Mutating a minibinder against Aste57867_15408

The target is the Aphanomyces protein Aste57867_15408.

Target sequence: MIAHRIVRSTRLHLAGVQARATPGPSPVFEALWTRMSPHVMGKPCFGVCSDFKDGSFTYLVAIEVEEGSVLPEADWVTMAIPEHDFAVFDHKGDFTTIGETWEAIMQAKDLARDFSIPSIEKYEAGLTCDGGLAIWVATKTVQ

Starting binder sequence: MTKEELIERLIEEVRKLVSEETVERFRKIFERMSAKKLDRYLRIVENLIETYGDPKEIAEFLAFLIAYSGLSR

In silico complex, binder last:
Amino acid sequence: MIAHRIVRSTRLHLAGVQARATPGPSPVFEALWTRMSPHVMGKPCFGVCSDFKDGSFTYLVAIEVEEGSVLPEADWVTMAIPEHDFAVFDHKGDFTTIGETWEAIMQAKDLARDFSIPSIEKYEAGLTCDGGLAIWVATKTVQ
Amino acid sequence: MTKEELIERLIEEVRKLVSEETVERFRKIFERMSAKKLDRYLRIVENLIETYGDPKEIAEFLAFLIAYSGLSR
Repeated sequence: MIAHRIVRSTRLHLAGVQARATPGPSPVFEALWTRMSPHVMGKPCFGVCSDFKDGSFTYLVAIEVEEGSVLPEADWVTMAIPEHDFAVFDHKGDFTTIGETWEAIMQAKDLARDFSIPSIEKYEAGLTCDGGLAIWVATKTVQ
Repeated sequence: MTKEELIERLIEEVRKLVSEETVERFRKIFERMSAKKLDRYLRIVENLIETYGDPKEIAEFLAFLIAYSGLSR
């Protein structure tokens, strides 16, 4: 079992850019992170996966914003993550190996995931290997 | 299990979850993987079925697998 901790997260209000990731090697991740780079340098940012359908999903690259704030660009979207309990898995290594941590999470047998809440990749100091990277997956009440 | 048997087992689960067009995308991706990696992925799928029983969790894993790995090269 990969090591993790349970954290109660308060509501997050996120804003950024998103695209559909389709099956196969996808340029979407690099394109989104490149576009967001002016906004994510040296501060917490998020990769959020949602709307899984037919082997595809939506990937959002976002920062936390105040509700109702003016967004930098017209095609930014917002997403609210409700207050919830999360299992938090620290990633060892750089961004290019994050898939290994996801695979380990999917192998966990005693993790009661709540799939109604999007999973979150949290980058504590932006997209740098030294800034800390963790995967947050929502958990259900055990009972 | 041979590589071909591993692919067929994975495709059996994928077919339950996605369109036939998407099944063929997954098949091409699996054909580019090593047998060792396919075996690991089949074990993950089996664990998801055992733990959650819900095809949605399997679909989530397969979508992440494809999008993140670049490993299919």

All structures and outcomes here are computed predictions, and none is measured in an experiment.

Is p.Phe64Met, in the binder's fourth helix, bad news for binding? Prediction: no, it is very good news. Phe64 lies against the target's Cys49, Phe52, Phe57, Trp102 and Met106. Methionine keeps only Cys49, Phe52 and Trp102, while binder Ala67 gains a backbone hydrogen bond to target Ser26. A flexible chain may fit this hydrophobic pocket more comfortably than a rigid ring. This variant becomes the best design so far.

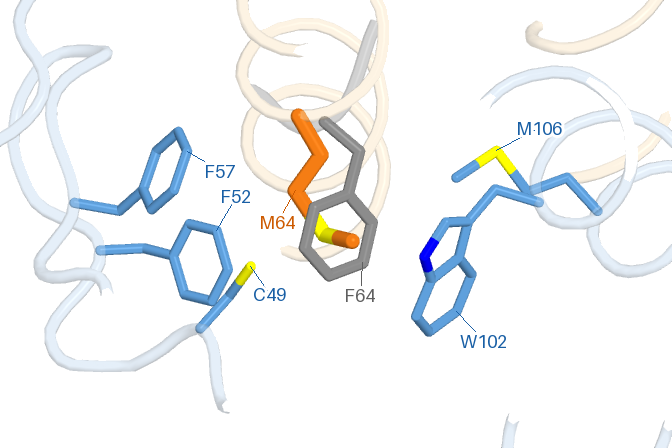
p.Phe64Met beside target Cys49, Phe52, Phe57, Trp102 and Met106, with the old side chain gray, the new one orange and the target's residues blue. Only one of the repeated predictions is pictured each time, with dashes for its possible hydrogen bonds; some don't hold up in repeat predictions, and the text doesn't count them.

Is binding lower or higher after p.Tyr68Arg, a turn further along that helix? Prediction: lower. Tyrosine hydrogen-bonds to target Glu121 and rests against Phe29, Phe95, Ile98 and Trp102. Arginine makes a salt bridge with Glu121 and a hydrogen bond to target Tyr123, but loses Phe95 and Trp102. The new polar bonds apparently cannot replace a ring among hydrophobic neighbours, so Tyr68 stays.

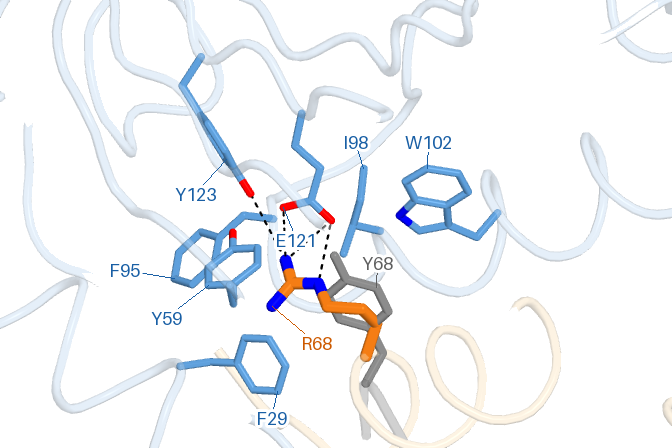
p.Tyr68Arg among target Phe29, Phe95, Ile98, Trp102, Glu121 and Tyr123.

Would you expect the loop mutations p.Tyr52Ser and p.Ser72Met together to help the binder engage the target? Prediction: no, they should hinder it. Binder Tyr52 leans on target Arg113 and Phe115 and hydrogen-bonds to the Leu111 backbone, whereas serine makes no lasting contact. Met72 firms up a faint contact with target Thr96. Losing the ring is a plausible cause, though neither mutation is tested alone. Both are dropped.

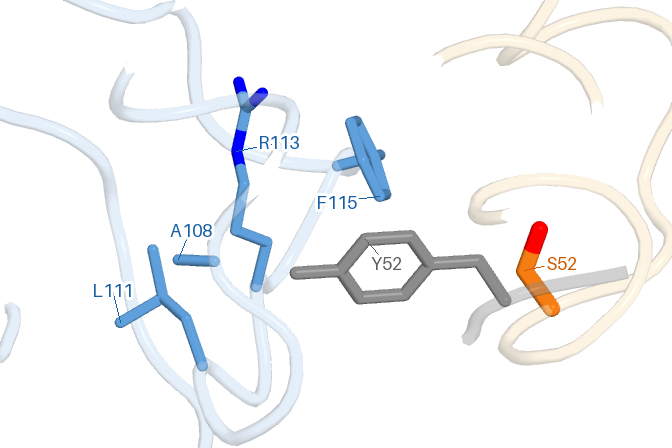
p.Tyr52Ser near target Leu111, Arg113 and Phe115.

Is the p.Ile29Tyr variant, altered in the second helix, a poorer binder than the best design so far? Prediction: yes, a poorer one. Isoleucine sits against the target loop at Pro23 and Gly24, and tyrosine also reaches Pro25. The backbone bond from binder Ala67 to target Ser26 disappears, so the larger ring may nudge this loop aside. Ile29 stays.

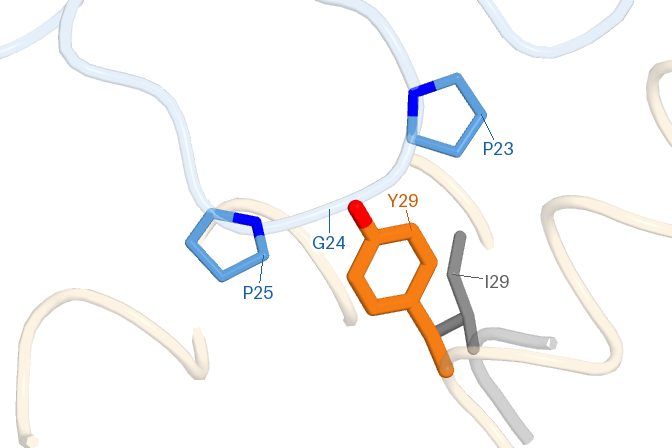
p.Ile29Tyr against target Pro23, Gly24 and Pro25.

How would binding shift if the fourth helix took on p.Phe61Asp? Prediction: it would probably strengthen. Phenylalanine touches target Met106, Arg113 and Phe115. Aspartate still meets Met106 and Phe115 and forms a salt bridge with Arg113. That charge pairing seems to outweigh a few contacts lost elsewhere, including Ala67's backbone bond. The best design so far now carries Asp61 and Met64.

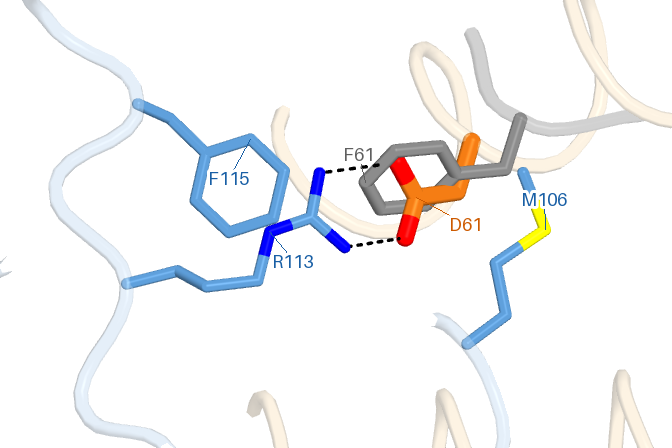
p.Phe61Asp beside target Met106, Arg113 and Phe115.

What does p.Ile44Val, in the third helix, mean for binding? Prediction: essentially unaltered binding. Isoleucine spans target Glu103, Met106 and Gln107. Valine, one carbon smaller, keeps the last two, which appears to be enough. The mutation is not carried forward.

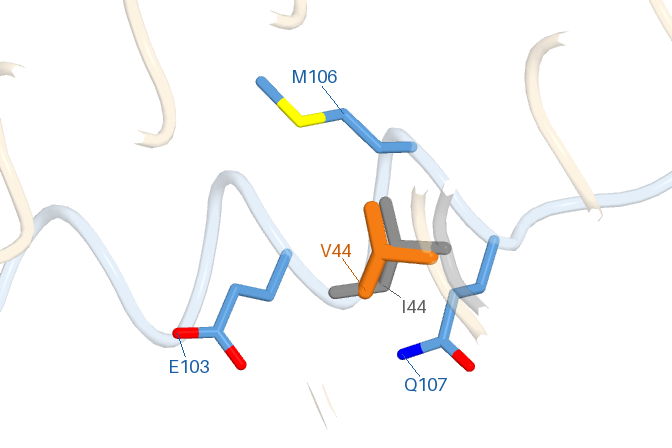
p.Ile44Val beside target Glu103, Met106 and Gln107.

Is it bad news for binding to combine p.Ile44Val with p.Glu60Leu in the fourth helix? Prediction: no, neither good nor bad. Here Val44 keeps all three of isoleucine's partners. Glu60 touches only target Phe52, while leucine adds Cys49, Ser50 and Phe57. Binder residues 61, 63 and 64 each lose a contact, however, so the packing may simply be redistributed. Neither mutation is kept.

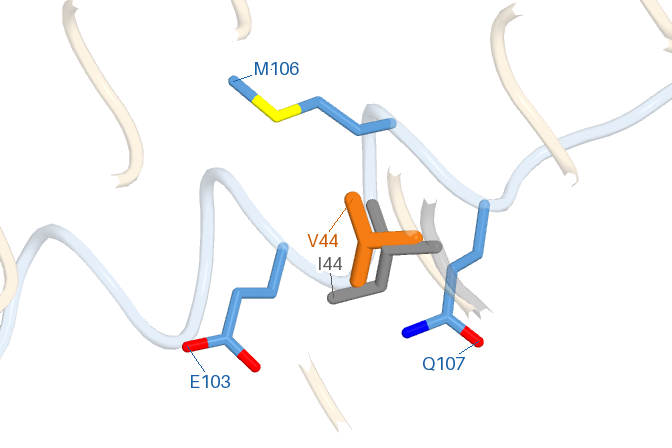
p.Ile44Val, from the double variant, with target Glu103, Met106 and Gln107.

Is binding lower or higher after p.Leu65Lys in the fourth helix? Prediction: much lower. Leucine nestles against target Glu103 and Met106. Lysine retains Met106 and makes a salt bridge with Glu103, which looks attractive on paper. A likely explanation is that partly burying a charge in place of leucine costs more than the bridge returns. Leu65 stays.

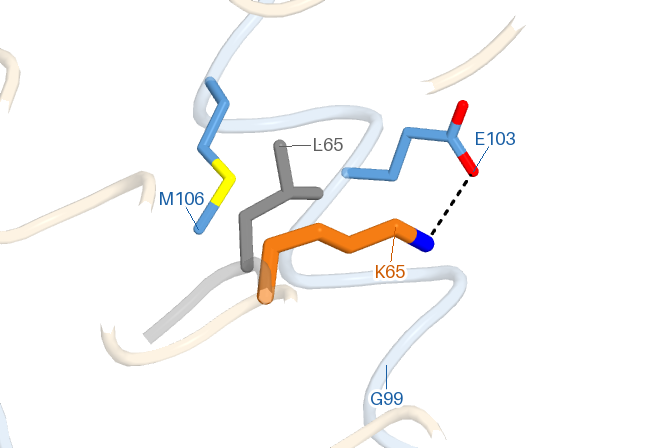
p.Leu65Lys near target Gly99, Glu103 and Met106.

Should p.Asp61Ala with p.Met64Gln help the binder engage the target? Prediction: no, it should hinder engagement. Alanine gives up the salt bridge to target Arg113 and only grazes that patch. Glutamine keeps target Phe52 and Trp102 and trades Cys49 for Met106, putting a polar amide in a hydrophobic pocket. Either mutation could be responsible, and both are discarded.

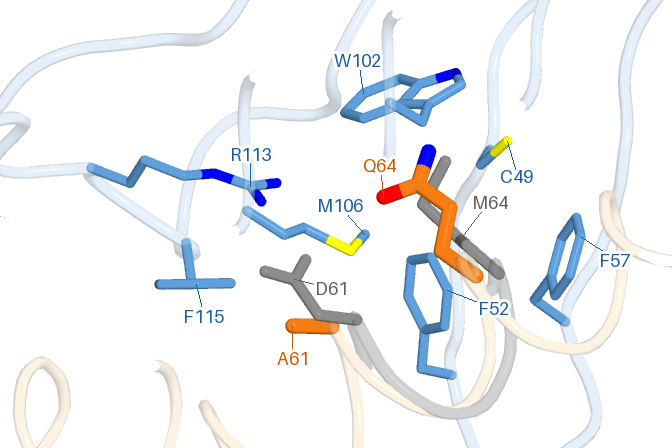
p.Met64Gln and p.Asp61Ala with target Cys49, Phe52, Trp102, Met106, Arg113 and Phe115.

Does p.Tyr52Phe make a poorer binder than the best design so far? Prediction: no, an equivalent one. Both rings rest on target Arg113 and Phe115, and the tyrosine's bond to Leu111 is already absent in this design. The hydroxyl therefore seems dispensable. With nothing gained, Tyr52 remains.

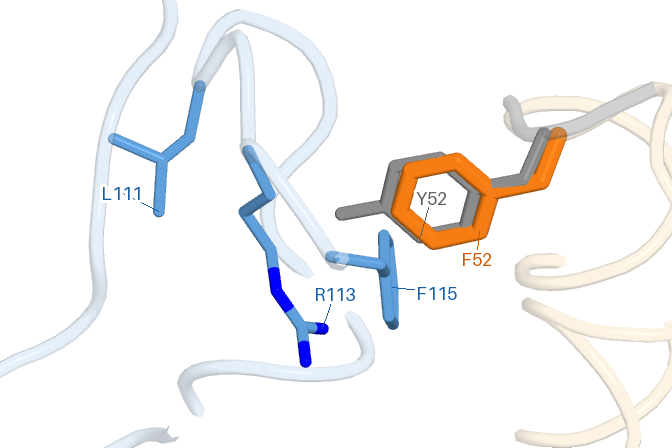
p.Tyr52Phe beside target Leu111, Arg113 and Phe115.

How would binding shift if the binder took on p.Leu65Asn? Prediction: it would likely weaken a great deal. Asparagine touches target Glu103 and Met106 just as leucine does, so the contacts alone do not explain the fall. Together with the lysine result, it suggests that this position needs hydrophobic character, perhaps also to support the binder's own helix. Leu65 is retained.

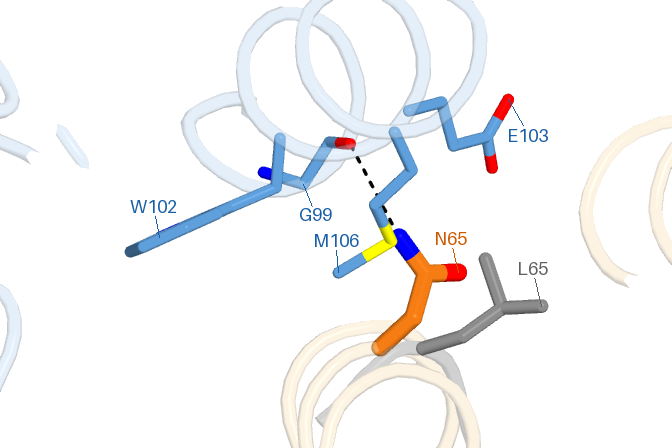
p.Leu65Asn near target Gly99, Trp102, Glu103 and Met106.

What is the consequence of p.Arg25Glu in the second helix? Prediction: binding is about unchanged. Arginine hydrogen-bonds to target Thr22 and the Pro23 backbone, and also lies against Pro23. Glutamate loses both bonds and merely brushes the proline. These bonds may add little because water can satisfy the same groups. Arg25 stays.

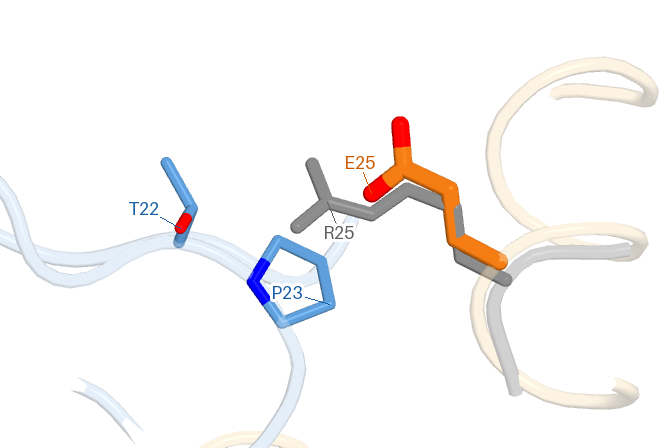
p.Arg25Glu beside target Thr22 and Pro23.

Is the pair p.Ile44Trp and p.Asp61Leu bad news for binding? Prediction: no, it makes little difference. Tryptophan hydrogen-bonds to target Glu103 but leaves Met106 and Gln107. Leucine keeps Met106 and Phe115 without the Arg113 salt bridge, while binder Met64 gains target Phe57 and Met106. Gains and losses may cancel, so the bridge is not essential in every setting. Neither mutation is adopted.

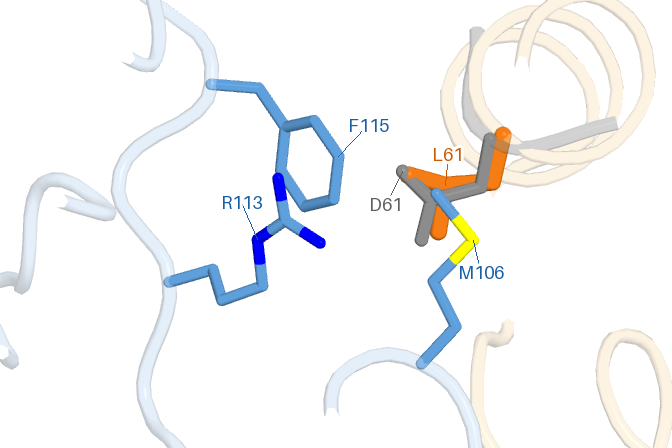
p.Asp61Leu with target Met106, Arg113 and Phe115.

Is binding lower or higher after p.Glu57Asp in the binder's fourth helix? Prediction: neither, essentially the same. Both acids touch target Phe115 and neither forms a salt bridge with the target, so the extra length seems unimportant. Glu57 stays.

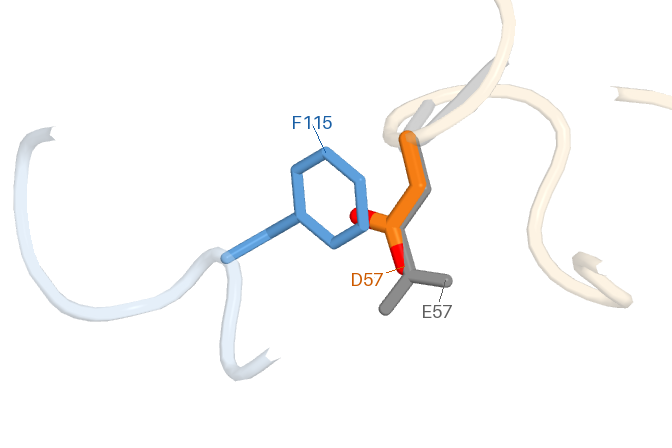
p.Glu57Asp beside target Phe115.

Would you expect p.Arg25Phe to help the binder engage the target? Prediction: no, engagement seems unaffected. The ring keeps arginine's contact with target Pro23 but cannot make its hydrogen bonds. Positive, negative and aromatic side chains all fare alike, suggesting that position 25 contributes little. Arginine is left in place.

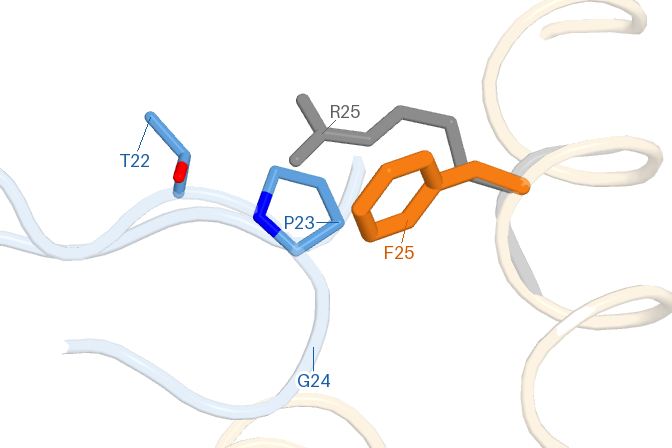
p.Arg25Phe near target Thr22, Pro23 and Gly24.

Is the variant with p.Glu60Leu alone a poorer binder than the best design so far? Prediction: no, a comparable one. Leucine again extends beyond target Phe52 to Cys49, Ser50 and Phe57, while binder Asp61 loses target Phe115 and binder Ala63 loses target Gly55. Extra hydrophobic contact here seems to come at the neighbours' expense. Glu60 remains.

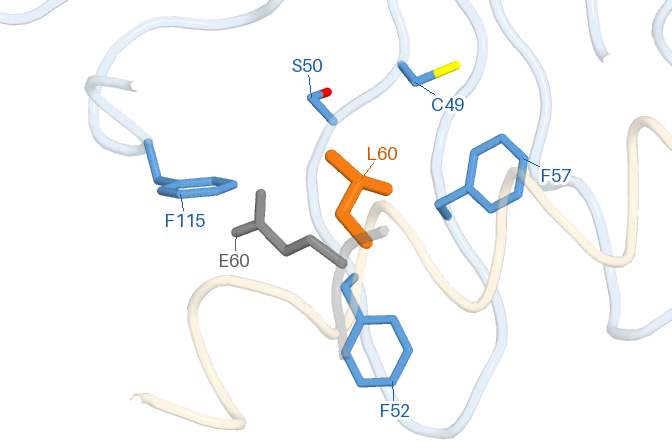
p.Glu60Leu among target Cys49, Ser50, Phe52, Phe57 and Phe115.

How would binding shift with p.Asp61Val? Prediction: it would probably weaken. Valine keeps target Met106 and Phe115 but loses the Arg113 salt bridge, and binder Leu48 slips off Met106. This supports a role for the charge, although leucine was tolerated alongside Trp44, so valine's short, branched shape may also suit the helix poorly. Asp61 is kept.

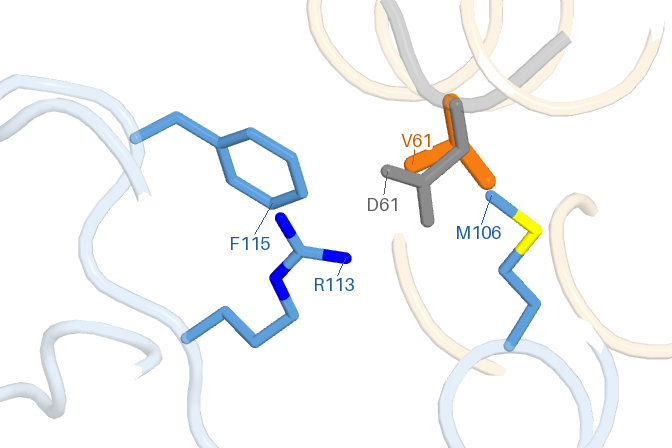
p.Asp61Val beside target Met106, Arg113 and Phe115.

What do p.Met64Ile and, in the loop after the fourth helix, p.Gly70Ser mean for binding? Prediction: enhanced binding. Isoleucine keeps methionine's contacts with target Cys49, Phe52 and Trp102 and adds Met106. Serine touches target Pro25, where glycine has no stable partner. A snugger pocket, the new loop contact or both could account for the gain. Both mutations are carried forward.

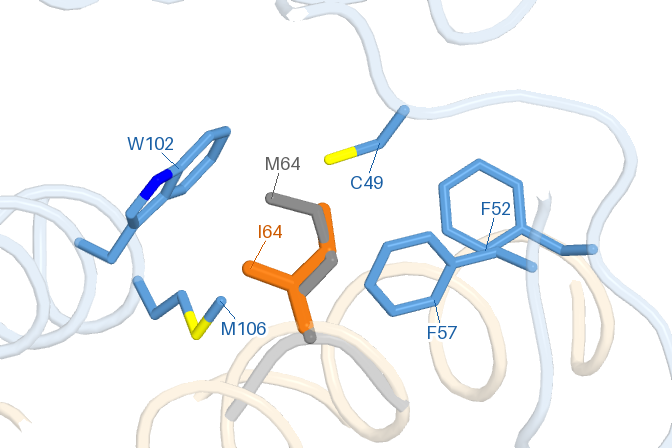
p.Met64Ile among target Cys49, Phe52, Phe57, Trp102 and Met106.

This variant is the best overall. It differs from the start by p.Phe61Asp, p.Phe64Ile and p.Gly70Ser, and is predicted to bind far better, with a confidently modelled interface.

Final binder sequence: MTKEELIERLIEEVRKLVSEETVERFRKIFERMSAKKLDRYLRIVENLIETYGDPKEIAEDLAILIAYSSLSR

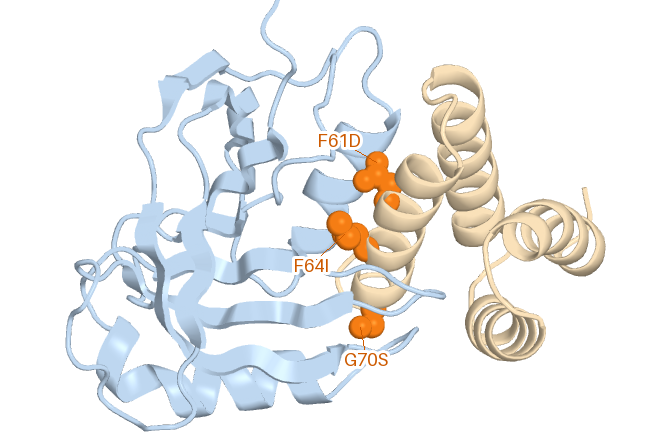
The final complex, with the target pale blue, the binder pale orange and side chains that differ from the start as orange spheres.

For this target, the predictions favor an interface centred on the binder's fourth helix. Position 64 does best with a nonaromatic hydrophobic side chain, methionine or, alongside Ser70, isoleucine, facing target Cys49, Phe52 and Trp102. They favor leucine at 65 against target Glu103 and Met106, aspartate at 61 paired with target Arg113, and tyrosine at 68 reaching target Trp102 and Glu121. Around this centre, they favor isoleucine at 29 on the target's Pro23 loop and probably an aromatic ring at 52 near target Phe115.

Binder positions 25, 44, 57 and 60 tolerate the substitutions tried, with no predicted gain. The predictions argue most strongly against polar or charged residues at 65, and also against phenylalanine at 64, valine at 61, arginine at 68 and tyrosine at 29. An added salt bridge or contact appears to help only when the side chain also suits its surroundings.